Mutations in a minibinder against the putative damage-inducible protein DinB

The target is the putative damage-inducible protein DinB from Pseudomonadota, possibly a single domain of it.

Target sequence: MSFTPAFAHLAADNQWMNRKLYNAAAVLPDEALMQHRGAFFGSLFGTLSHLVVADTLWLQRLAQHPPGFATLQAVAALPQPTALDQLPCTTLAELTDLRALLDDTLTQFCAALQPAQLAEPFDYASTKGVRSRKLLGEVLQHIFNHQTHHRGQASTLFSQMGIDIGATDLLLLLPNVA

Starting minibinder: HLTPGQRALRRPLLRLAARSIRFARENSGGASPKGKRDIPRIIREIQEAAREPTLAGMRRITWLLNELFF

Backbone model:
């Protein structure tokens, strides 16, 4: 029952880091937030938006997995993303609200997972209808890996602006053992 | 021109593109209406970008692969 601690730790790390990033973003003027800086998704706002878009889509796909997940239903009700670089909203305040919903959802979802579910085959289709079948646990690994990758892009943009977002190591959340 | 590090990634990227195109073709039988229009276009654009191993071309292939499976 407590044997998915890796994903619970990753969900906690994701939430902790997003609060740091979004707090730092909140003190920026809109011009700085929206400026195209050459990142893969252009701007800081574009990078943070892609994380929201990707997490929304993945949690909506997971919500379709039998027999369903009560923890995913609020995200399942959101509009489905249709493009990689879609902006789900136009303001940081709105994006912050979406990010908080996703982080709470990921935390609750990972806390409710049973170890056996990680080994279940998970069927999904891309927005183009390309079907895939992967282990559910490996899709979760991808979600958290993808988050860390793009948060790294965002933290680099903050560093280039002279903003220190502080500690980012998952290690800091991991308990020592006896 | 590609940096030495980007040159090292060119062959793996082209292998990934080829594998991804085959997978998409084999598994697109239930493609959405948008997918029926977009998948053939995306495949052609990947193949075009692969002809010239430039940094812009590698970035384009990466974007198109992400679009294909998004």
């Amino acid at each position: 029952m407590s044997f998915t601690p890796a994903f619970a730790h990753l969900a906690a790390d994701n939430q902790w880091m997003n609060r740091k990033l979004y707090n730092a973003a909140a003190v920026l003027p809109d011009e700085a937030l929206m400026q195209h800086r050459g990142a893969f998704f252009g701007s800081l706002f574009g990078t943070l938006s892609h994380l929201v878009v990707a997490d929304t889509l993945w949690l909506q796909r997971l919500a379709q997995h039998p027999p369903g997940f009560a923890t995913l239903q609020a995200v399942a009700a959101l509009p489905q993303p249709t493009a990689l670089d879609q902006l789900p909203c136009t303001t940081l305040a709105e994006l912050t609200d979406l990010r908080a919903l996703l982080d709470d959802t990921l935390t609750q979802f990972c806390a409710a997972l049973q170890p056996a579910q990680l080994a279940e085959p998970f069927d999904y289709a891309s927005t183009k209808g390309v079907r895939s079948r992967k282990l559910l646990g490996e899709v979760l690994q991808h979600i958290f890996n993808h988050q860390t990758h793009h948060r790294g892009q965002a933290s680099t943009l903050f560093s280039q602006m002279g903003i220190d977002i502080g500690a980012t190591d998952l290690l800091l959340l991991l308990p020592n053992v006896a | 021109h590609l940096t030495p590090g980007q040159r090292a990634l060119r062959r793996p990227l082209l292998r990934l593109a080829a594998r991804s195109i085959r997978f998409a073709r084999e598994n697109s039988g239930g493609a959405s209406p948008k997918g029926k229009r977009d998948i053939p276009r995306i495949i052609r654009e990947i193949q075009e970008a692969a002809r010239e191993p430039t940094l812009a071309g590698m970035r384009r292939i990466t974007w198109l692969l992400n679009e294909l499976f998004f």

None of these binders has been made or assayed; all structures and binding effects are predictions.

Trial 1. N27D/L68T is applied to the starting binder, the first reference (the best design so far). Its Asn27, in helix 1, forms a backbone-to-backbone hydrogen bond with target Arg131, and its Leu68, in helix 3, grazes target Ser126, Lys128 and Val130. Computed binding goes down, and the reference stays. No reliable pose emerges, and neither mutation can be singled out.

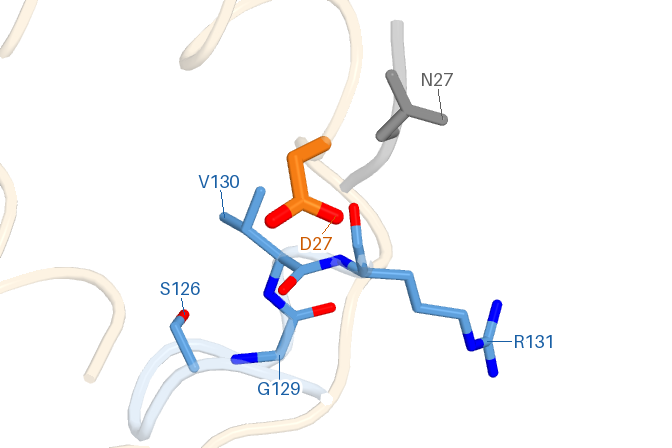
N27D, overlaid on the earlier pose near target Val130 and Arg131, with the old side chain gray, the new one orange and target residues blue. The close-ups each come from a single predicted structure, whose polar contacts are dashed; the text goes by what most predictions agree on, which may be fewer bonds.

Trial 2. T62A shortens a helix 3 residue that has no stable contact with the target. Computed binding rises sharply, and the variant becomes the reference. Ala62 makes no stable contact either, but binder Ala31 now rests on target Gly129, and binder Ile42 on target Lys128. Alanine suits helices better than branched threonine, so the benefit may be indirect.

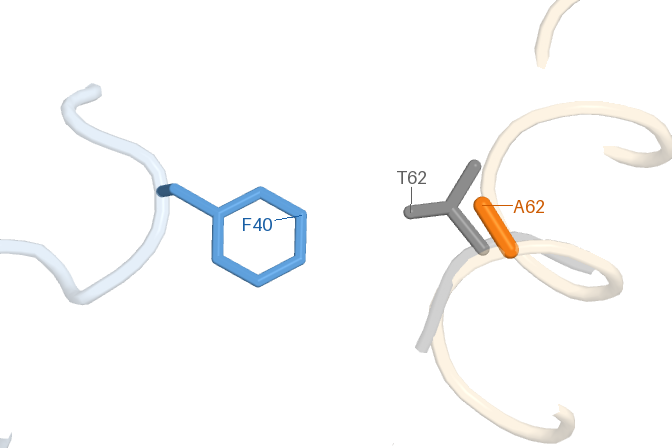
T62A beside target Phe40.

Trial 3. A24I enlarges a helix 1 side chain that lies against target Val130. The result is a large drop in computed binding, and the mutation is discarded. Ile24 still meets the valine, but binder Ile39 no longer does, suggesting that the added bulk displaces a neighbor.

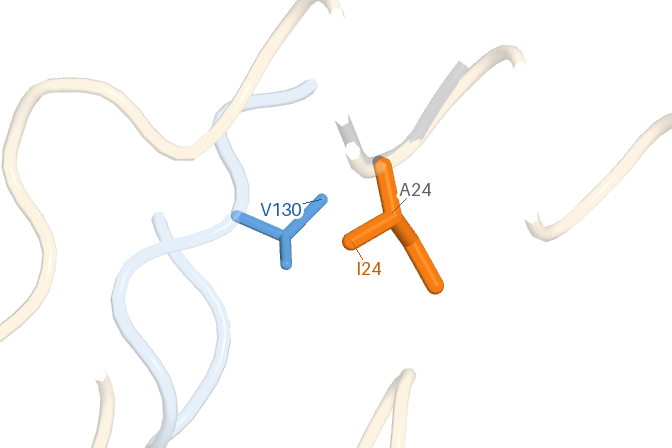
A24I beside target Val130.

Trial 4. Under N27Y, an aromatic ring replaces the small amide of the residue whose backbone pairs with target Arg131. Computed binding goes far down, leaving the reference unchanged. Tyr27 keeps the backbone bond, so the contacts offer no explanation.

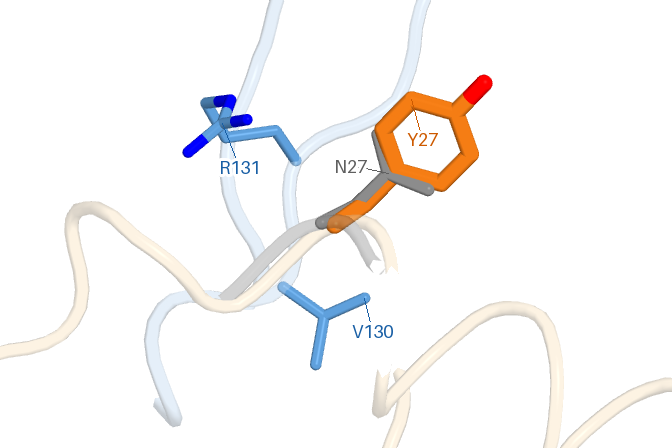
N27Y with target Val130 and Arg131.

Trial 5. S28L alters the loop after helix 1, where the serine brushes target Gly129. Computed binding falls steeply, and the serine is kept. Leu28 finds no lasting contact, binder Ala24 and Ala31 lose their packing, and binder Asn27 trades its backbone pairing with target Arg131 for a side-chain bond. The leucine probably shifts this whole segment.

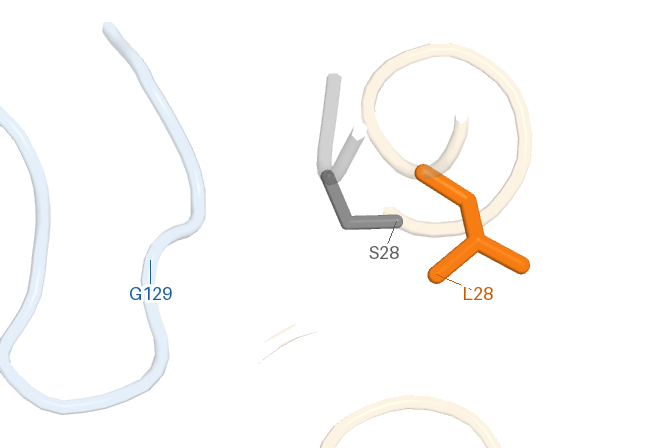
S28L near target Gly129.

Trial 6. F70G removes the binder's last side chain, which nestles among target His50, Val53, Ala54, Leu57, Ala83 and Leu84 while its backbone hydrogen-bonds to target Arg61 and Thr127. Computed binding drops heavily, and the reference stands. The variant cannot be placed with confidence, plausibly because glycine empties a largely nonpolar pocket and loosens the chain end.

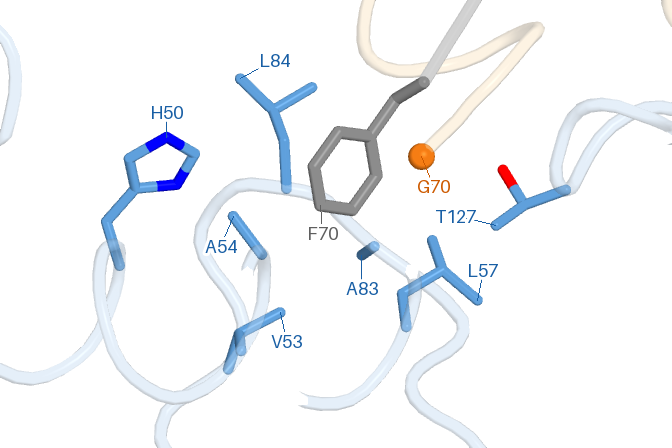
F70G, overlaid on the earlier pose among target His50, Val53, Leu57, Ala83 and Leu84.

Trial 7. N66D/F70L changes the same pocket residue along with Asn66 of helix 3, which lightly touches target Phe40 and Leu84. Computed binding goes up, and both mutations are carried forward. Asp66 packs against target Leu84, a contact that binder Glu67 loses. Leu70 keeps the backbone bonds and lies against target Leu57, Ala83, Leu84 and Thr127, though it no longer reaches His50, Val53 or Ala54. Leucine apparently fills enough of the pocket, but the gain belongs to the pair.

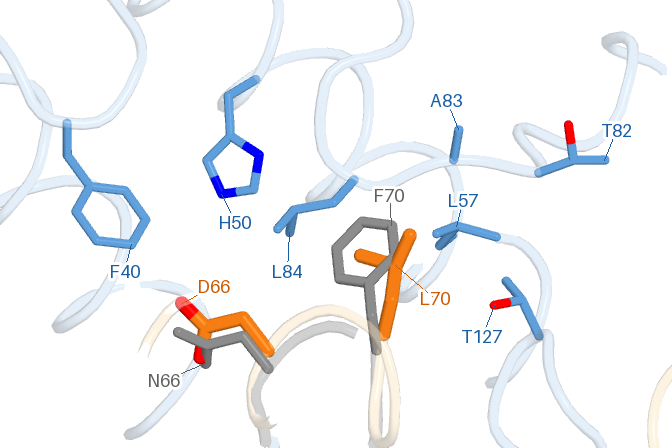
N66D/F70L with target Phe40, Leu57, Ala83, Leu84 and Thr127.

Trial 8. P40A replaces a helix 2 proline that makes no lasting contact with the target. Computed binding improves, giving a new reference. Ala40 also stays off the interface, but binder Phe23 gains target Ser132, and binder Lys34 and Arg41 are no longer close to the like-charged target Lys128. Restoring the backbone NH that proline lacks may regularize the helix and ease this repulsion.

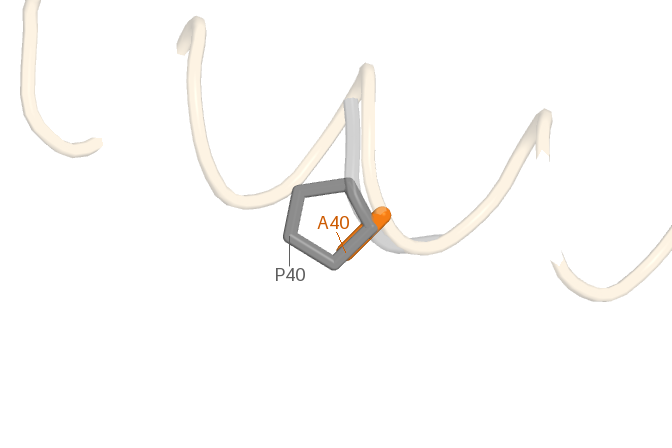
P40A, with no target residue near enough to be drawn.

Trial 9. A31V/E67Q combines a change at the loop alanine resting on target Gly129 with one at a helix 3 glutamate that skims target Leu84 and Lys128. Computed binding goes down a long way, and neither is kept. Val31 still meets the glycine and Gln67 remains peripheral, but the salt bridge from binder Asp38 to target Lys128 disappears. Either crowding in the loop or the loss of a negative charge near that lysine could be responsible.

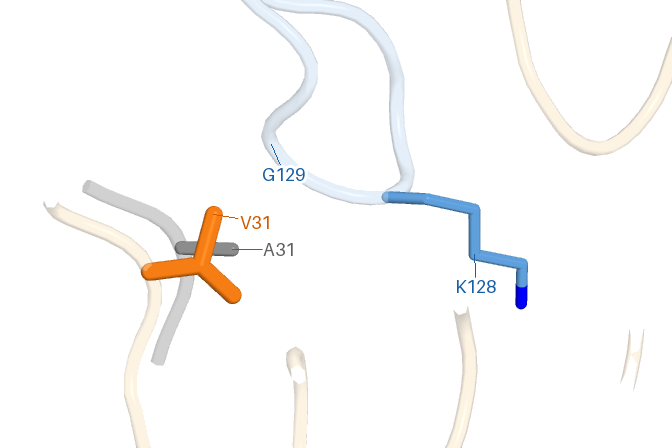
A31V near target Lys128 and Gly129.

Trial 10. N27L/I42H affects the backbone partner of target Arg131 and a helix 2 isoleucine lying along target Lys128. A large fall in computed binding follows, so the reference holds. No dependable pose is found. Histidine may cover the lysine's aliphatic stem poorly, but its effect cannot be separated from that of Leu27.

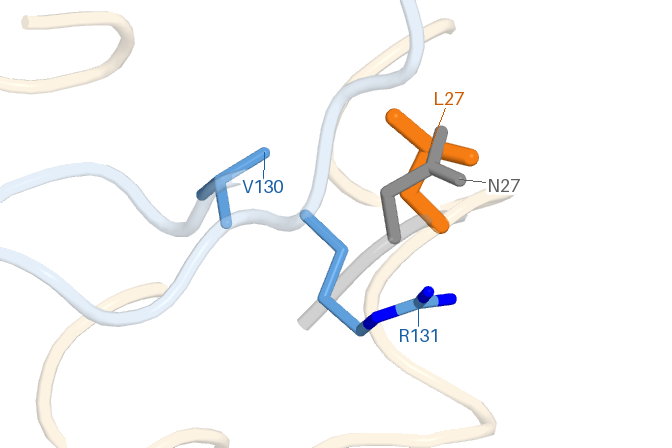
N27L near target Val130 and Arg131.

Trial 11. F23M/I39A changes two hydrophobic residues: Phe23 of helix 1 covers target Val130 and Ser132, and Ile39 of helix 2 contacts target Lys128 and Val130. Computed binding is much lower, and the pair is dropped. Met23 holds no steady contact, Ala39 only grazes the lysine, and the salt bridge from binder Asp38 is lost. Together the mutations probably strip away much of the nonpolar cover around target Val130.

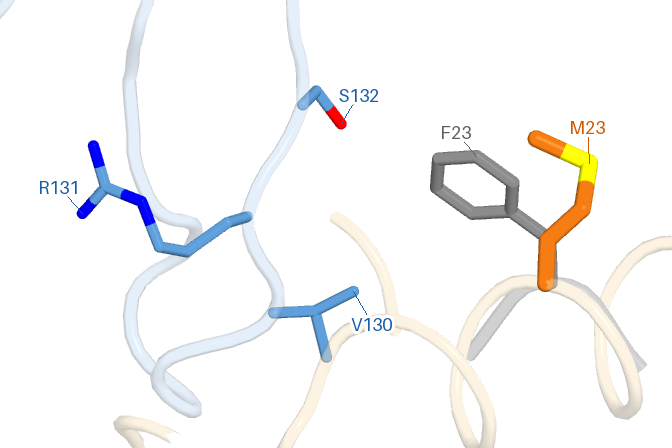
F23M with target Val130, Arg131 and Ser132.

Trial 12. A62S adds a hydroxyl to the helix 3 alanine, which in the current reference packs against target Phe40. Computed binding is essentially unchanged, and alanine stays. Ser62 touches the ring only lightly. Since a hydroxyl is tolerated, threonine's earlier disadvantage may lie in its branching or size.

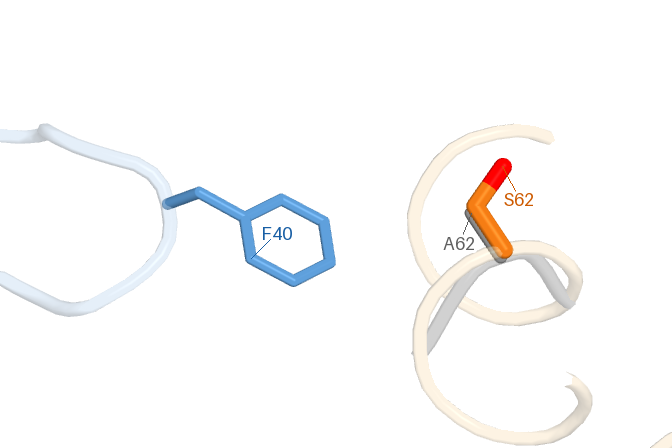
A62S beside target Phe40.

Trial 13. F23L/L70Q replaces the ring over target Val130 and Ser132 together with the leucine in the pocket lined by target Leu57, Ala83 and Leu84. Computed binding declines markedly, and both mutations are rejected. Leu23 loses the ring's contacts, while Gln70 packs only against target Leu84. A polar amide probably suits the pocket poorly, although either change could account for the decline.

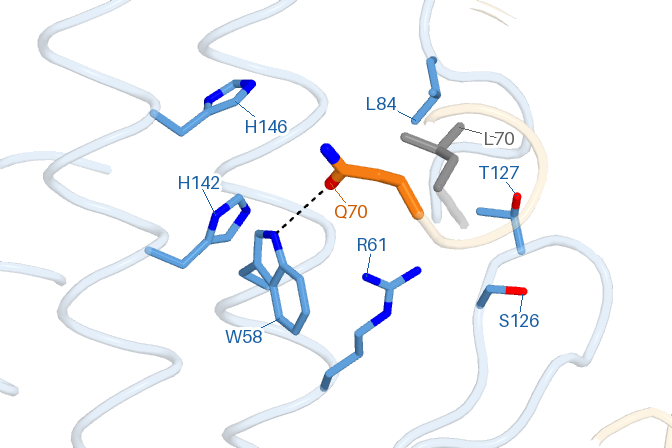
L70Q with target Arg61, Leu84 and Thr127.

Trial 14. L68M/L70A shortens the pocket leucine and swaps the helix 3 leucine that brushes target Ser126, Lys128 and Val130. Computed binding again goes far down, and the reference is retained. The backbone of Met68 bonds to target Ser126, and Ala70 preserves its backbone bonds but packs against target Leu84 alone. Those bonds seem unable to compensate for an underfilled pocket, though the methionine may contribute to the loss.

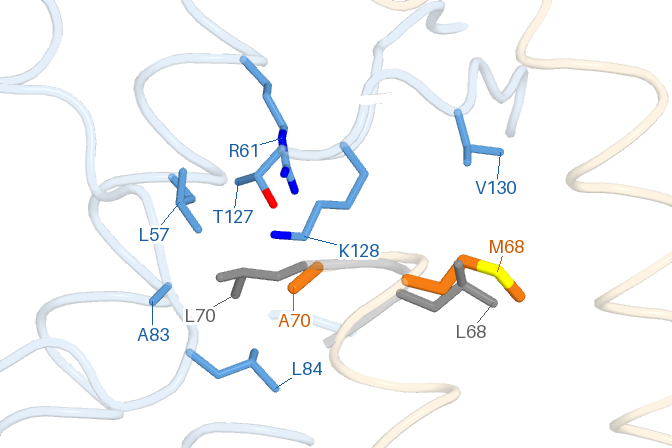
L68M/L70A with target Leu57, Ala83, Leu84, Lys128 and Val130.

Trial 15. A24F/N27L places larger hydrophobic side chains at the helix 1 positions that meet target Val130 and Arg131. The variant shows far weaker computed binding and is set aside. It has no trustworthy pose. Crowding at position 24 would fit trial 3, but Leu27 is present as well.

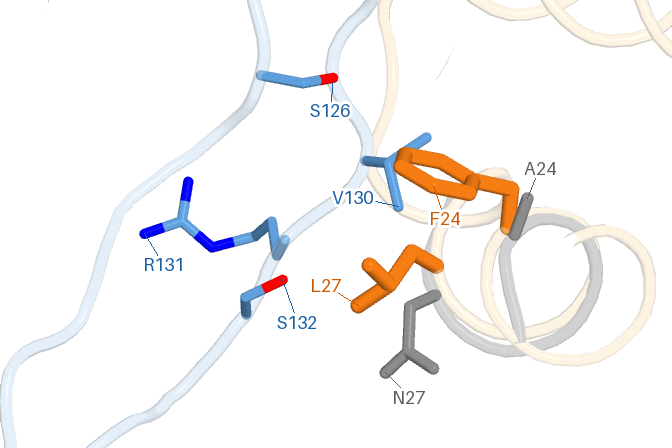
A24F/N27L, overlaid on the earlier pose near target Val130, Arg131 and Ser132.

Trial 16. G35R/D66P changes a helix 2 glycine that just reaches target Lys128 and the helix 3 aspartate against target Leu84. Computed binding falls greatly, and the reference remains. With no credible pose to inspect, two explanations stay open: arginine may repel the lysine, and proline may distort the helix leading to the pocket.

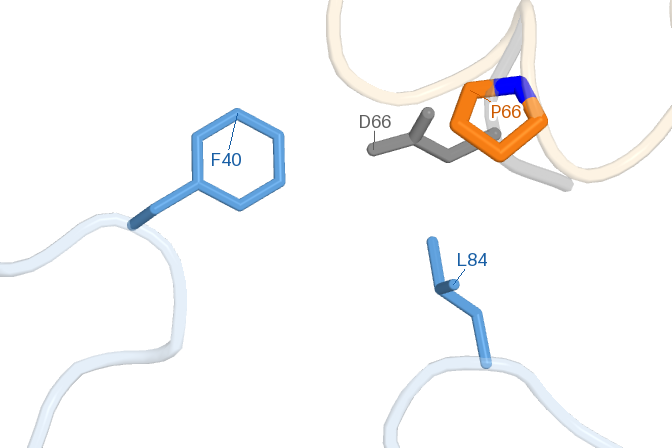
D66P, overlaid on the earlier pose near target Phe40 and Leu84.

Trial 17. L70I substitutes an isomer for the leucine packed against target Leu57, Ala83, Leu84 and Thr127. Computed binding goes down sharply, so leucine is kept. Ile70 still makes backbone bonds to target Arg61 and Thr127 but loses all of that packing. Branching next to the backbone likely prevents a fit, implying that shape matters as well as hydrophobicity.

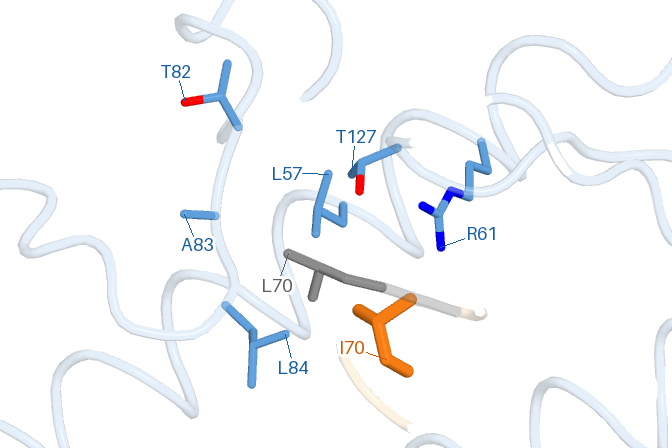
L70I among target Leu57, Arg61, Ala83, Leu84 and Thr127.

Trial 18. A24Y puts a phenol ring on the helix 1 position facing target Val130. The loss in computed binding is large, and the mutation is not adopted. Tyr24 contacts the valine, but binder Phe23 leaves target Ser132, binder Asn27 loses its backbone bond to target Arg131, and binder Asp38 loses its salt bridge. As with isoleucine, bulk here seems to push neighboring contacts apart.

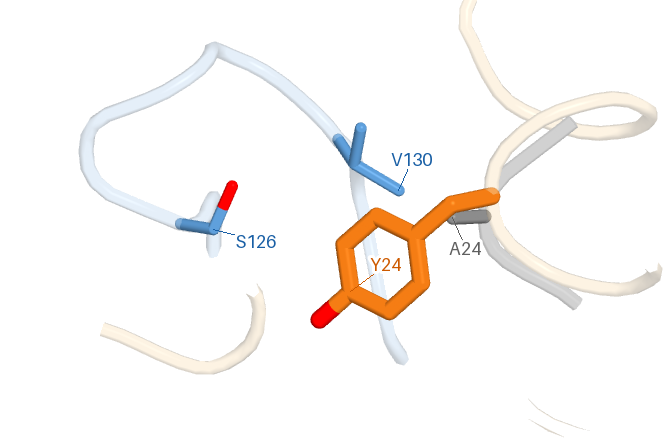
A24Y with target Ser126 and Val130.

The best design overall is the reference from trial 8, carrying P40A/T62A/N66D/F70L. Its computed binding is far above that of the starting binder, and its interface is predicted with confidence.

Final minibinder: HLTPGQRALRRPLLRLAARSIRFARENSGGASPKGKRDIARIIREIQEAAREPTLAGMRRIAWLLDELFL

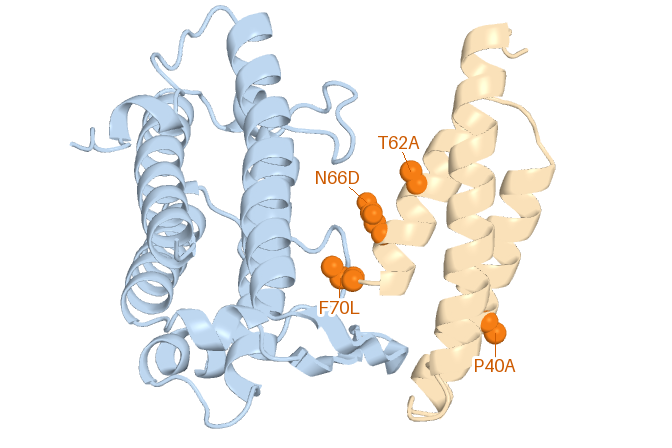
The final complex, with the target pale blue, the binder pale orange and side chains that differ from the start as orange spheres.

The predictions favor a binder that holds two regions of DinB. Along target Lys128 to Ser132, they favor Phe23 and Ile39 around the target valine, a small Ala24, and Asn27 paired by its backbone with target Arg131. Binder Ser28 and Ala31 keep the adjoining loop compact, while binder Asp38 and Ile42 complement the charge and stem of target Lys128. At the second region, binder position 70 needs leucine or phenylalanine for the pocket at target Leu57, Ala83 and Leu84, with its backbone bonded to target Arg61 and Thr127. Nearby, binder Asp66 meets target Leu84, and binder Trp63, never varied, covers target Phe40, Phe41, Leu84 and Asp85.

Within the binder's helices, the predictions prefer alanine to proline at 40, and alanine or serine to threonine at 62. They disfavor bulk at binder positions 24, 27 and 28, and glycine or isoleucine at 70. Less certainly, because the evidence comes from paired mutations, they also argue against alanine or glutamine at 70, replacing the ring at 23, and adding positive charge near target Lys128.